Biochemist: The target is a two-component system response regulator from Microbacterium: MLDDDAAPKTAVIVEDDPDVRHLLAEVLEAAGFSTVSVGNGIDGVRAVLNYQPLITTLDVNMPGIDGFEAARRIRAQSDTYIIMLTALDEEADVVLGLSAGADEYLNKPFRPRELRARIDALLRRPSDRCRG

The starting nanobody, numbered sequentially along its chain, is: EVQLVESGGRLVRTGGSLRLSCAASGFTVSDADIGWFRQAPGKEREVVAAISSRSGKTTHASFVKGRFTISRDNAKNTVYLQMNSLKPEDTAVYYCAALVKDPDMPSVRLNYWGQGTQVTVSS

Folding the sequences together gives this model.
Amino acid sequence: MLDDDAAPKTAVIVEDDPDVRHLLAEVLEAAGFSTVSVGNGIDGVRAVLNYQPLITTLDVNMPGIDGFEAARRIRAQSDTYIIMLTALDEEADVVLGLSAGADEYLNKPFRPRELRARIDALLRRPSDRCRG
Amino acid sequence: EVQLVESGGRLVRTGGSLRLSCAASGFTVSDADIGWFRQAPGKEREVVAAISSRSGKTTHASFVKGRFTISRDNAKNTVYLQMNSLKPEDTAVYYCAALVKDPDMPSVRLNYWGQGTQVTVSS
Repeated sequence: MLDDDAAPKTAVIVEDDPDVRHLLAEVLEAAGFSTVSVGNGIDGVRAVLNYQPLITTLDVNMPGIDGFEAARRIRAQSDTYIIMLTALDEEADVVLGLSAGADEYLNKPFRPRELRARIDALLRRPSDRCRG
Repeated sequence: EVQLVESGGRLVRTGGSLRLSCAASGFTVSDADIGWFRQAPGKEREVVAAISSRSGKTTHASFVKGRFTISRDNAKNTVYLQMNSLKPEDTAVYYCAALVKDPDMPSVRLNYWGQGTQVTVSS
């Protein structure tokens, strides 16, 4: 038993497509996260409050409240790192993308290695005060 | 390193004009989606205007009613907000924000914000 973590790293996955949910869980679990998956934005907002994750992934297109509205509600109560998964191309409405409160956007379809590289970069965040 | 630096905010009288600048470094402004936002005390941050990277298409919030115009100058790598017919309701901190493509992972866009510049409109 290697118990040198003060707390497990938790990620919340908000995604209505079960295949995408499974893929996201595999990538995040391989990166050392415990994952909580929910299928809609309302449950996503609740899960972030309950589990206080380091990372939250949000799909844009979901039943009920969409990912942009979920991001706004989450940001109001949490500093979780929000990665928005979107089918928006470069001609999509920039107002929604800029205003939602997400930290980064990843286009769908995405390669699992792209998501893993982002997660690894986030876990290695520079602590060098001179660079930031 | 990506940076956005707003400037030009100051005190102006009702009916006056002001031009805000957002100087960008670490990316080319024509390759990013860029917008102006504002936040008055006790209010949520709201979009004022935006310009698309690909098409250059602009969007303006309805509450500016043609009084504000976003533009960009690619030679200076700068985005502007021209504000005319200013009202006391326009008093806020104005922020520039950009969605910038990650150079190593083109499916990824990162959201950067400037520090804000204060605009105060007196009656």

Structural biologist: Every effect here rests on how a model rates a predicted interface, so structures and outcomes are computed rather than measured.

Biochemist: What do V108W and R109N do in the binder's CDR3?

Structural biologist: They are predicted to diminish binding. Originally, V108 rests against target R118, while R109 pairs its backbone with target Y105 and hydrogen-bonds to target N107. The altered binder cannot be placed reliably, leaving the cause unclear. The starting design remains the current lead.

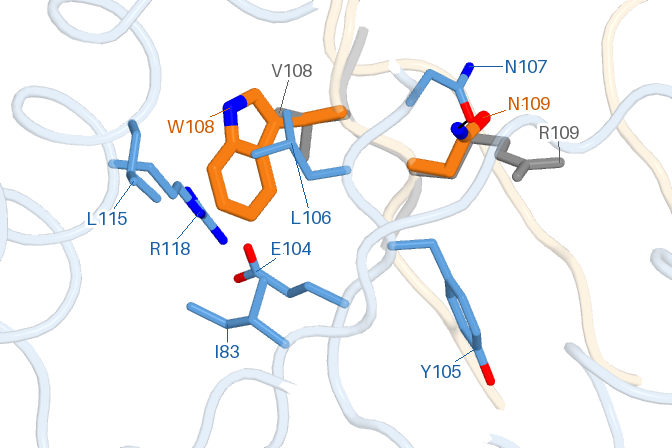
V108W and R109N near target Y105, N107 and R118, with old side chains gray, new ones orange and target residues blue. The close-ups each come from a single predicted structure, whose polar contacts are dashed; only those that persist from model to model count as bonds in the text.

Biochemist: And S107Y with V108K?

Structural biologist: That design scores below the current lead. Binder S107 makes a backbone hydrogen bond with target N107 and also bonds to target E114. No dependable pose emerges, but tyrosine may crowd that spot, and lysine may be repelled by target R118.

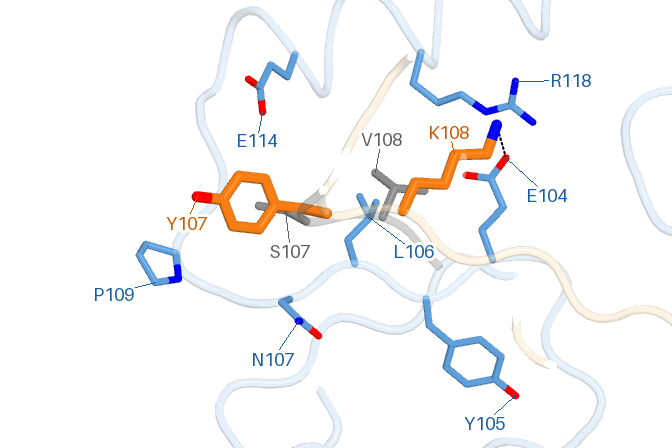
S107Y and V108K near target N107, E114 and R118.

Biochemist: What about S52T in CDR2 and N111V in CDR3?

Structural biologist: A predicted gain, and this becomes the current lead. Binder position 52 only grazes target V94, before and after. V111 gives up asparagine's hydrogen bond to the target A102 backbone, but keeps the backbone pairing with target D103 and now lies against target D103 and Y105. Valine's preference for extended strands may help, though neither substitution is tested alone.

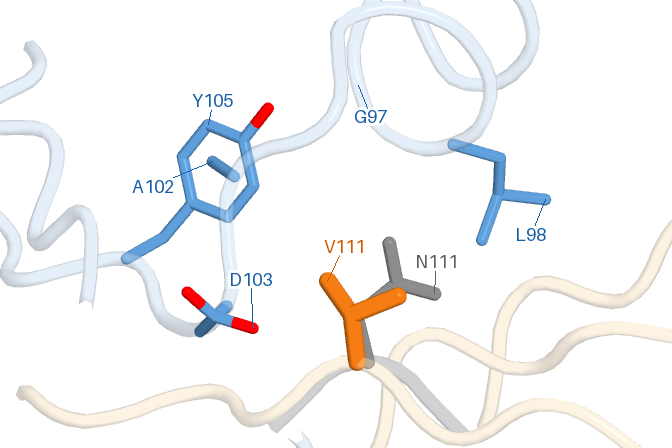
N111V beside target A102, D103 and Y105.

Biochemist: How does V108W fare alongside R109F?

Structural biologist: The pair underperforms in silico. W108 reaches further than valine, adding target I83, L106 and L115. F109 retains the backbone bond to target Y105 but loses arginine's hydrogen bond to target N107 and its contact with target E90. Those polar losses may outweigh the added packing, or tryptophan may fit awkwardly.

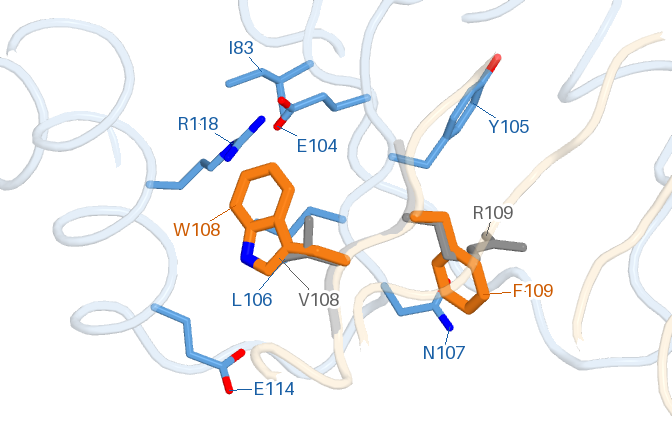
V108W and R109F with target I83, Y105, L106 and N107.

Biochemist: Suppose the binder carries L99K and V111A?

Structural biologist: It is far less likely to bind, by the model, and has no trustworthy pose. Both original CDR3 residues touch target Y105. Plausibly, lysine brings a charge into a hydrophobic patch while alanine covers less of it.

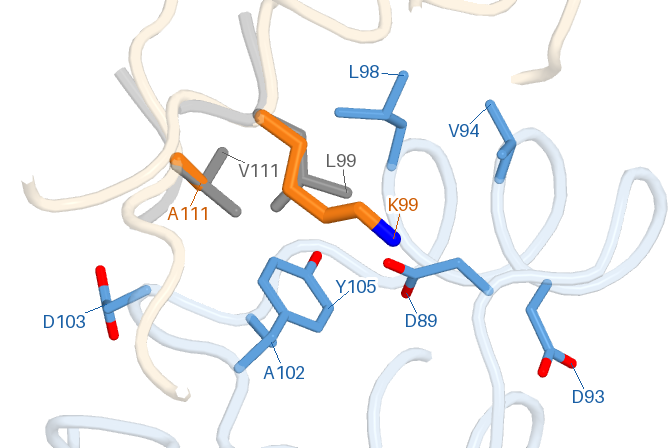
L99K and V111A near target V94, L98 and Y105.

Biochemist: What comes of D33A in CDR1 with V108I?

Structural biologist: They are predicted to boost binding, and both carry forward. Where D33 touched target V94, A33 meets E91 and V95 on that helix. Removing a negative charge near target E91 may help. I108 keeps target R118 and trades target E104 for L106, a natural partner for a slightly larger hydrophobic side chain. Binder R45 and A50 also pick up target S99 and V95, respectively. The credit cannot be divided between the substitutions.

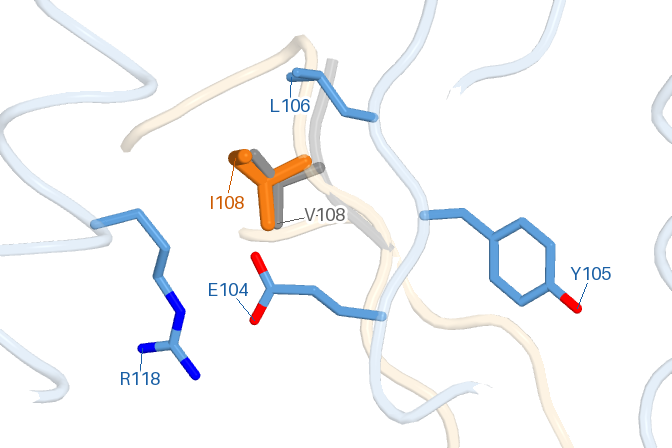
V108I beside target E104, L106 and R118.

Biochemist: And L110Y together with V111H?

Structural biologist: A large predicted loss. In the current lead, L110 lies against target E104, and V111 nestles among target L98, D103 and Y105. Rings may be too bulky for this end of CDR3, but there is no reliable new structure to check.

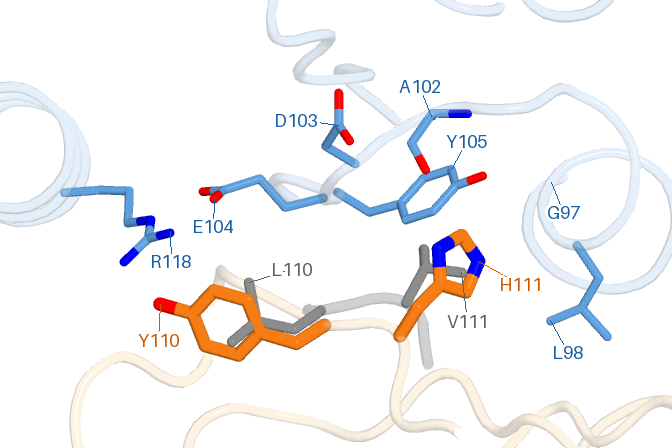
L110Y and V111H near target L98, D103, E104 and Y105.

Biochemist: What if those CDR3 leucines become amides, L99N and L110Q?

Structural biologist: The design scores far below the current lead, with its placement unresolved. L99 normally contacts target V94 and Y105, and L110 target E104. Polar replacements probably give up useful nonpolar packing.

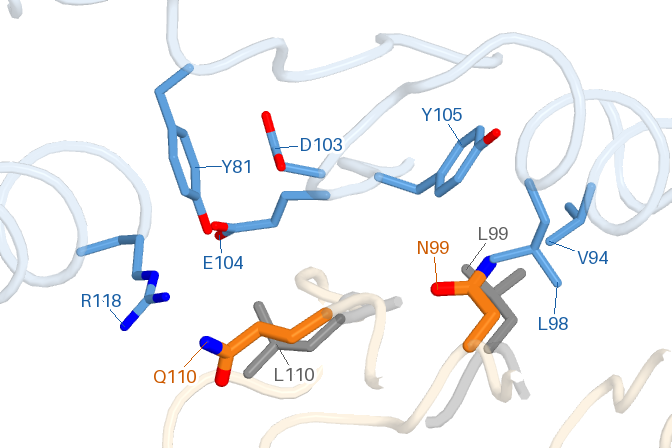
L99N and L110Q near target V94, E104 and Y105.

Biochemist: How about A50V in CDR2 plus V111F?

Structural biologist: Together they are predicted to diminish binding sharply. A50 sits against target V95, and V111 between the target's helix and strand. Both substitutions add bulk, so crowding is a reasonable guess, though no convincing complex emerges.

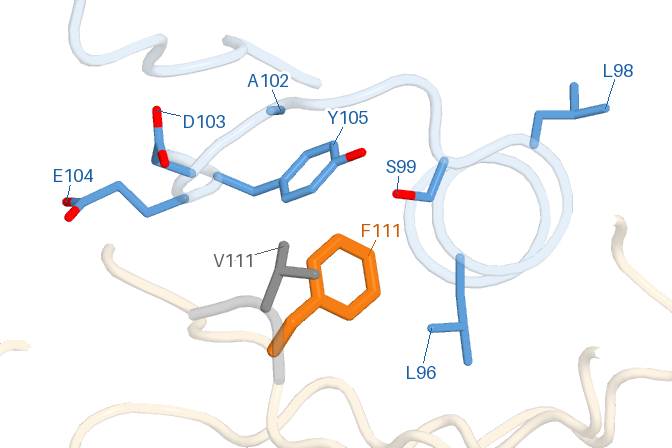
V111F near target L98, D103 and Y105.

Biochemist: What happens with L99I and S107Y?

Structural biologist: The design underperforms badly in silico and cannot be positioned with confidence. S107 hydrogen-bonds to target N107 and E114 and touches target F110, a niche that may not admit tyrosine. Isoleucine's different branching could also disturb the fit against target V94 and Y105.

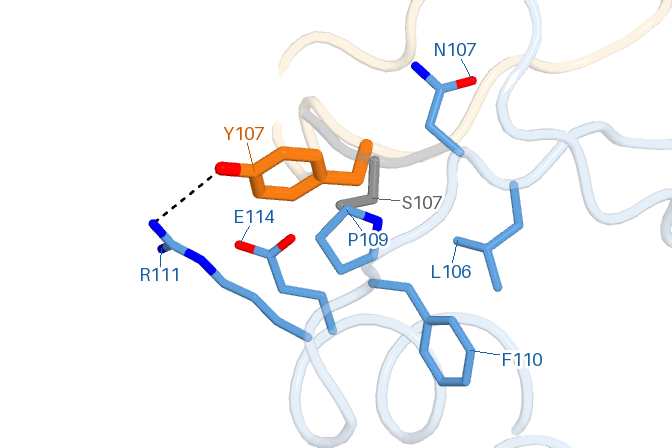
S107Y near target N107, F110 and E114.

Biochemist: And S53G in CDR2 with V111I?

Structural biologist: That brings a large predicted loss. S53 hydrogen-bonds to target E91 through backbone and side chain, whereas G53 hardly reaches it. I111 keeps valine's neighbours and adds target E104, but lacks the backbone bond to target D103. Binder R45 and W113 also lose target S99, suggesting a wider shift in fit.

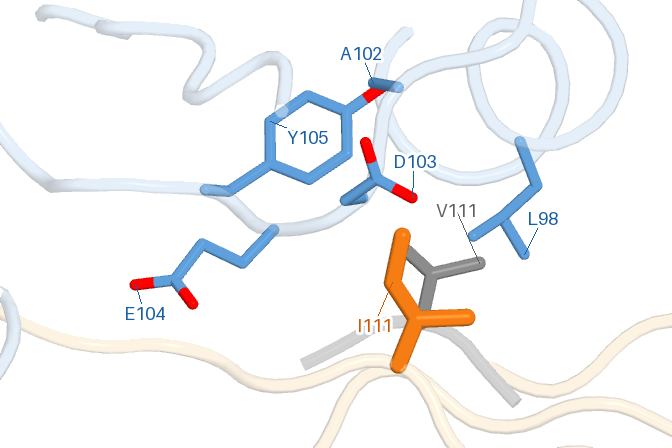
V111I beside target L98, D103, E104 and Y105.

Biochemist: What do S53N and L110A give?

Structural biologist: A binder much less likely to bind, by the model. N53 holds no lasting contact, so the bonds to target E91 disappear. A110 merely brushes target D103 and E104, probably being too short to replace leucine. Binder A33 loses its helix contacts too.

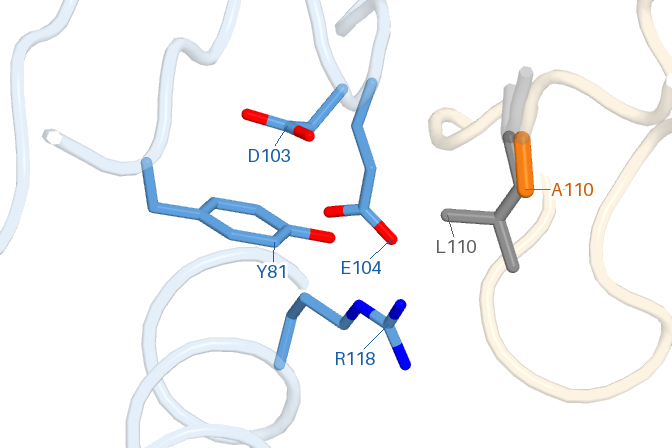
L110A beside target D103 and E104.

Biochemist: How do L99E and P106V do in CDR3?

Structural biologist: They score far below the current lead, without a credible bound arrangement. Glutamate would put a charge against target V94 and Y105. P106 touches target E114 and may also help shape the binder's loop, so either substitution could be responsible.

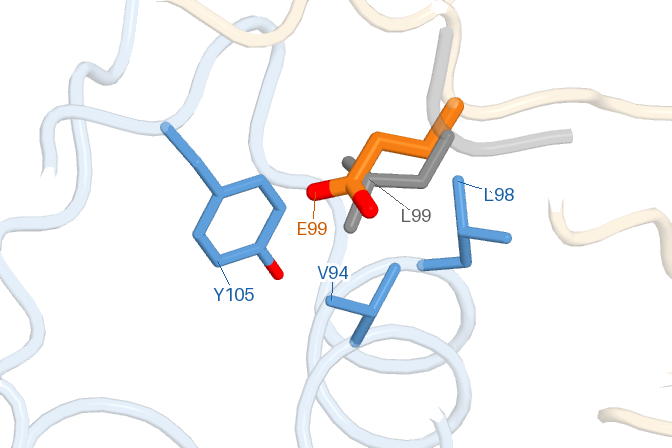
L99E near target V94, L98 and Y105.

Biochemist: What about I34W and G35L in CDR1?

Structural biologist: They are predicted to diminish binding greatly. Both original residues only skim target V95, and the new pose is uncertain, so contacts explain little. Larger side chains here might disrupt the nanobody's own packing.

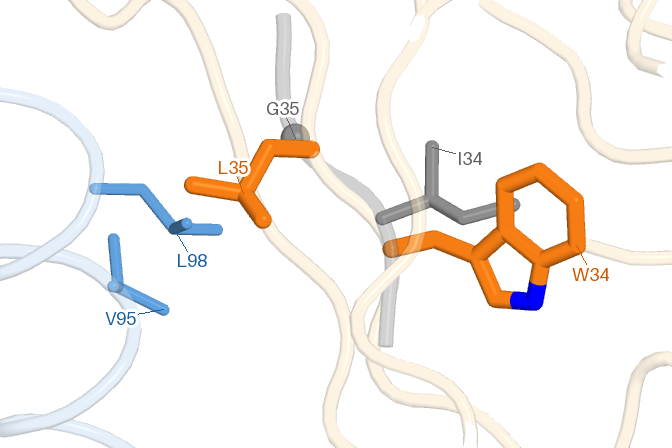
I34W and G35L near target V95 and L98.

Biochemist: And S30R in CDR1 with M105L in CDR3?

Structural biologist: This design outperforms the current lead in silico and replaces it. Binder position 30 has no stable target contact either way, and L105 meets the same helical target residues as methionine: E114, A117 and R118. Leucine's lower flexibility might help, but the contacts do not explain the gain.

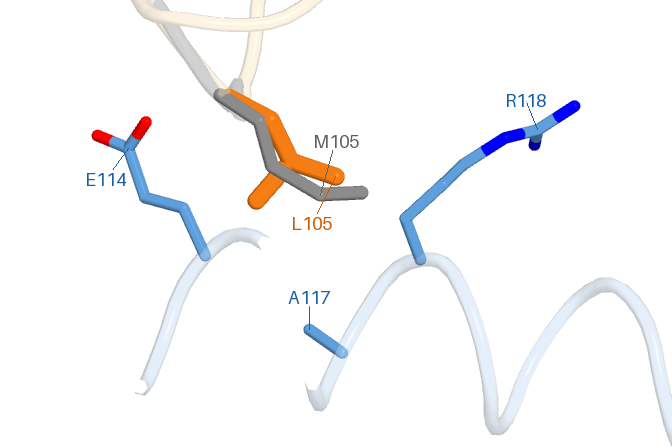
M105L beside target E114, A117 and R118.

Biochemist: What does S53G do when paired with S107D?

Structural biologist: The result is a predicted loss. G53 keeps the backbone bond to target E91 but lacks serine's side-chain bond. D107 still pairs with target N107 and gains a bond to the target R111 backbone, yet places its negative charge close to target E114. Repulsion and the missing hydroxyls may both contribute.

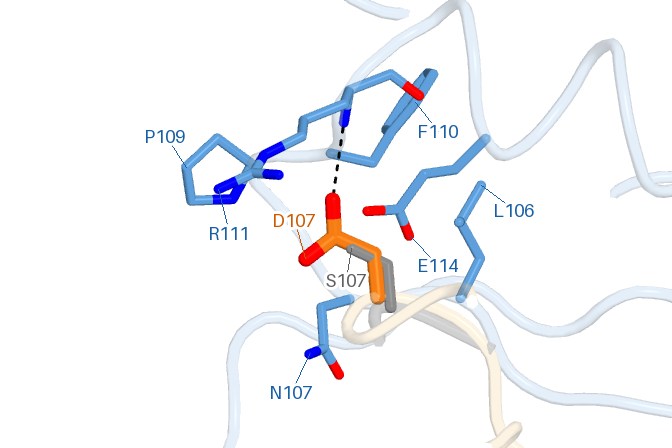
S107D beside target N107, R111 and E114.

Biochemist: How about A33Y with T59M in CDR2?

Structural biologist: That design underperforms heavily in silico. Y33 contacts target V94 instead of E91 and V95, while M59 meets target V95 instead of L96. Binder K57 gains a salt bridge to target E91, but binder R45, V47 and T52 lose target S99, L96 and A92, respectively. The larger residues may unseat the helix.

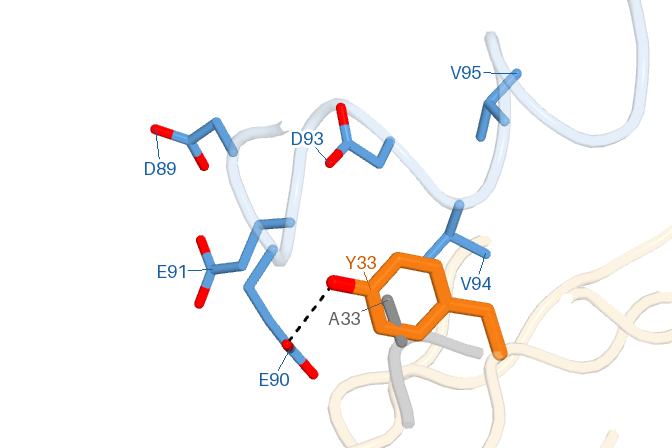
A33Y near target E91, V94 and V95.

Biochemist: Which design is best overall?

Structural biologist: The one carrying S30R, D33A, S52T, M105L, V108I and N111V. It scores far above the start, although its predicted interface is only moderately confident. Its sequence is: EVQLVESGGRLVRTGGSLRLSCAASGFTVRDAAIGWFRQAPGKEREVVAAITSRSGKTTHASFVKGRFTISRDNAKNTVYLQMNSLKPEDTAVYYCAALVKDPDLPSIRLVYWGQGTQVTVSS

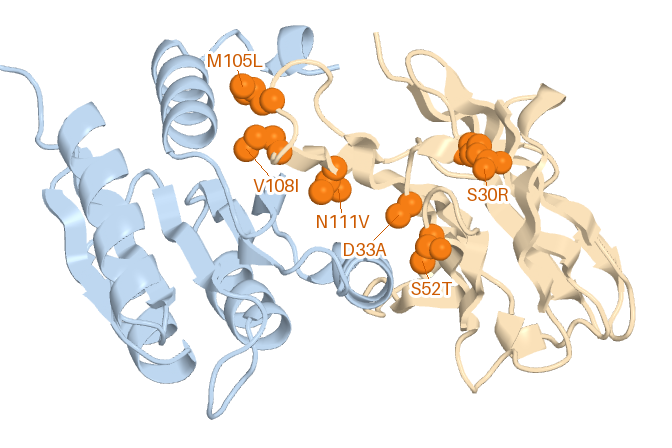
The final complex, with the target pale blue, the binder pale orange and side chains that differ from the start as orange spheres.

Biochemist: So what does this target want from a binder?

Structural biologist: The predictions favor a CDR3 running along the target's strand, with binder S107 and R109 pairing backbones with target N107 and Y105. Binder position 107 suits a small, neutral hydrogen-bond donor for target E114. Around it, aliphatic side chains do best: leucine at 99, 105 and 110, isoleucine at 108 and valine at 111. Against the target helix from E91 to S99, the model prefers small binder residues at 33 and 50 and serine at 53, supported by framework F37, R45, V47 and W113.

Because substitutions come in pairs, each individual preference is tentative. Still, the predictions argue against aromatic bulk at binder positions 33, 107, 108 and 111, polar or charged residues at 99, trimming 53 or 110, and like charges beside target E114 or R118.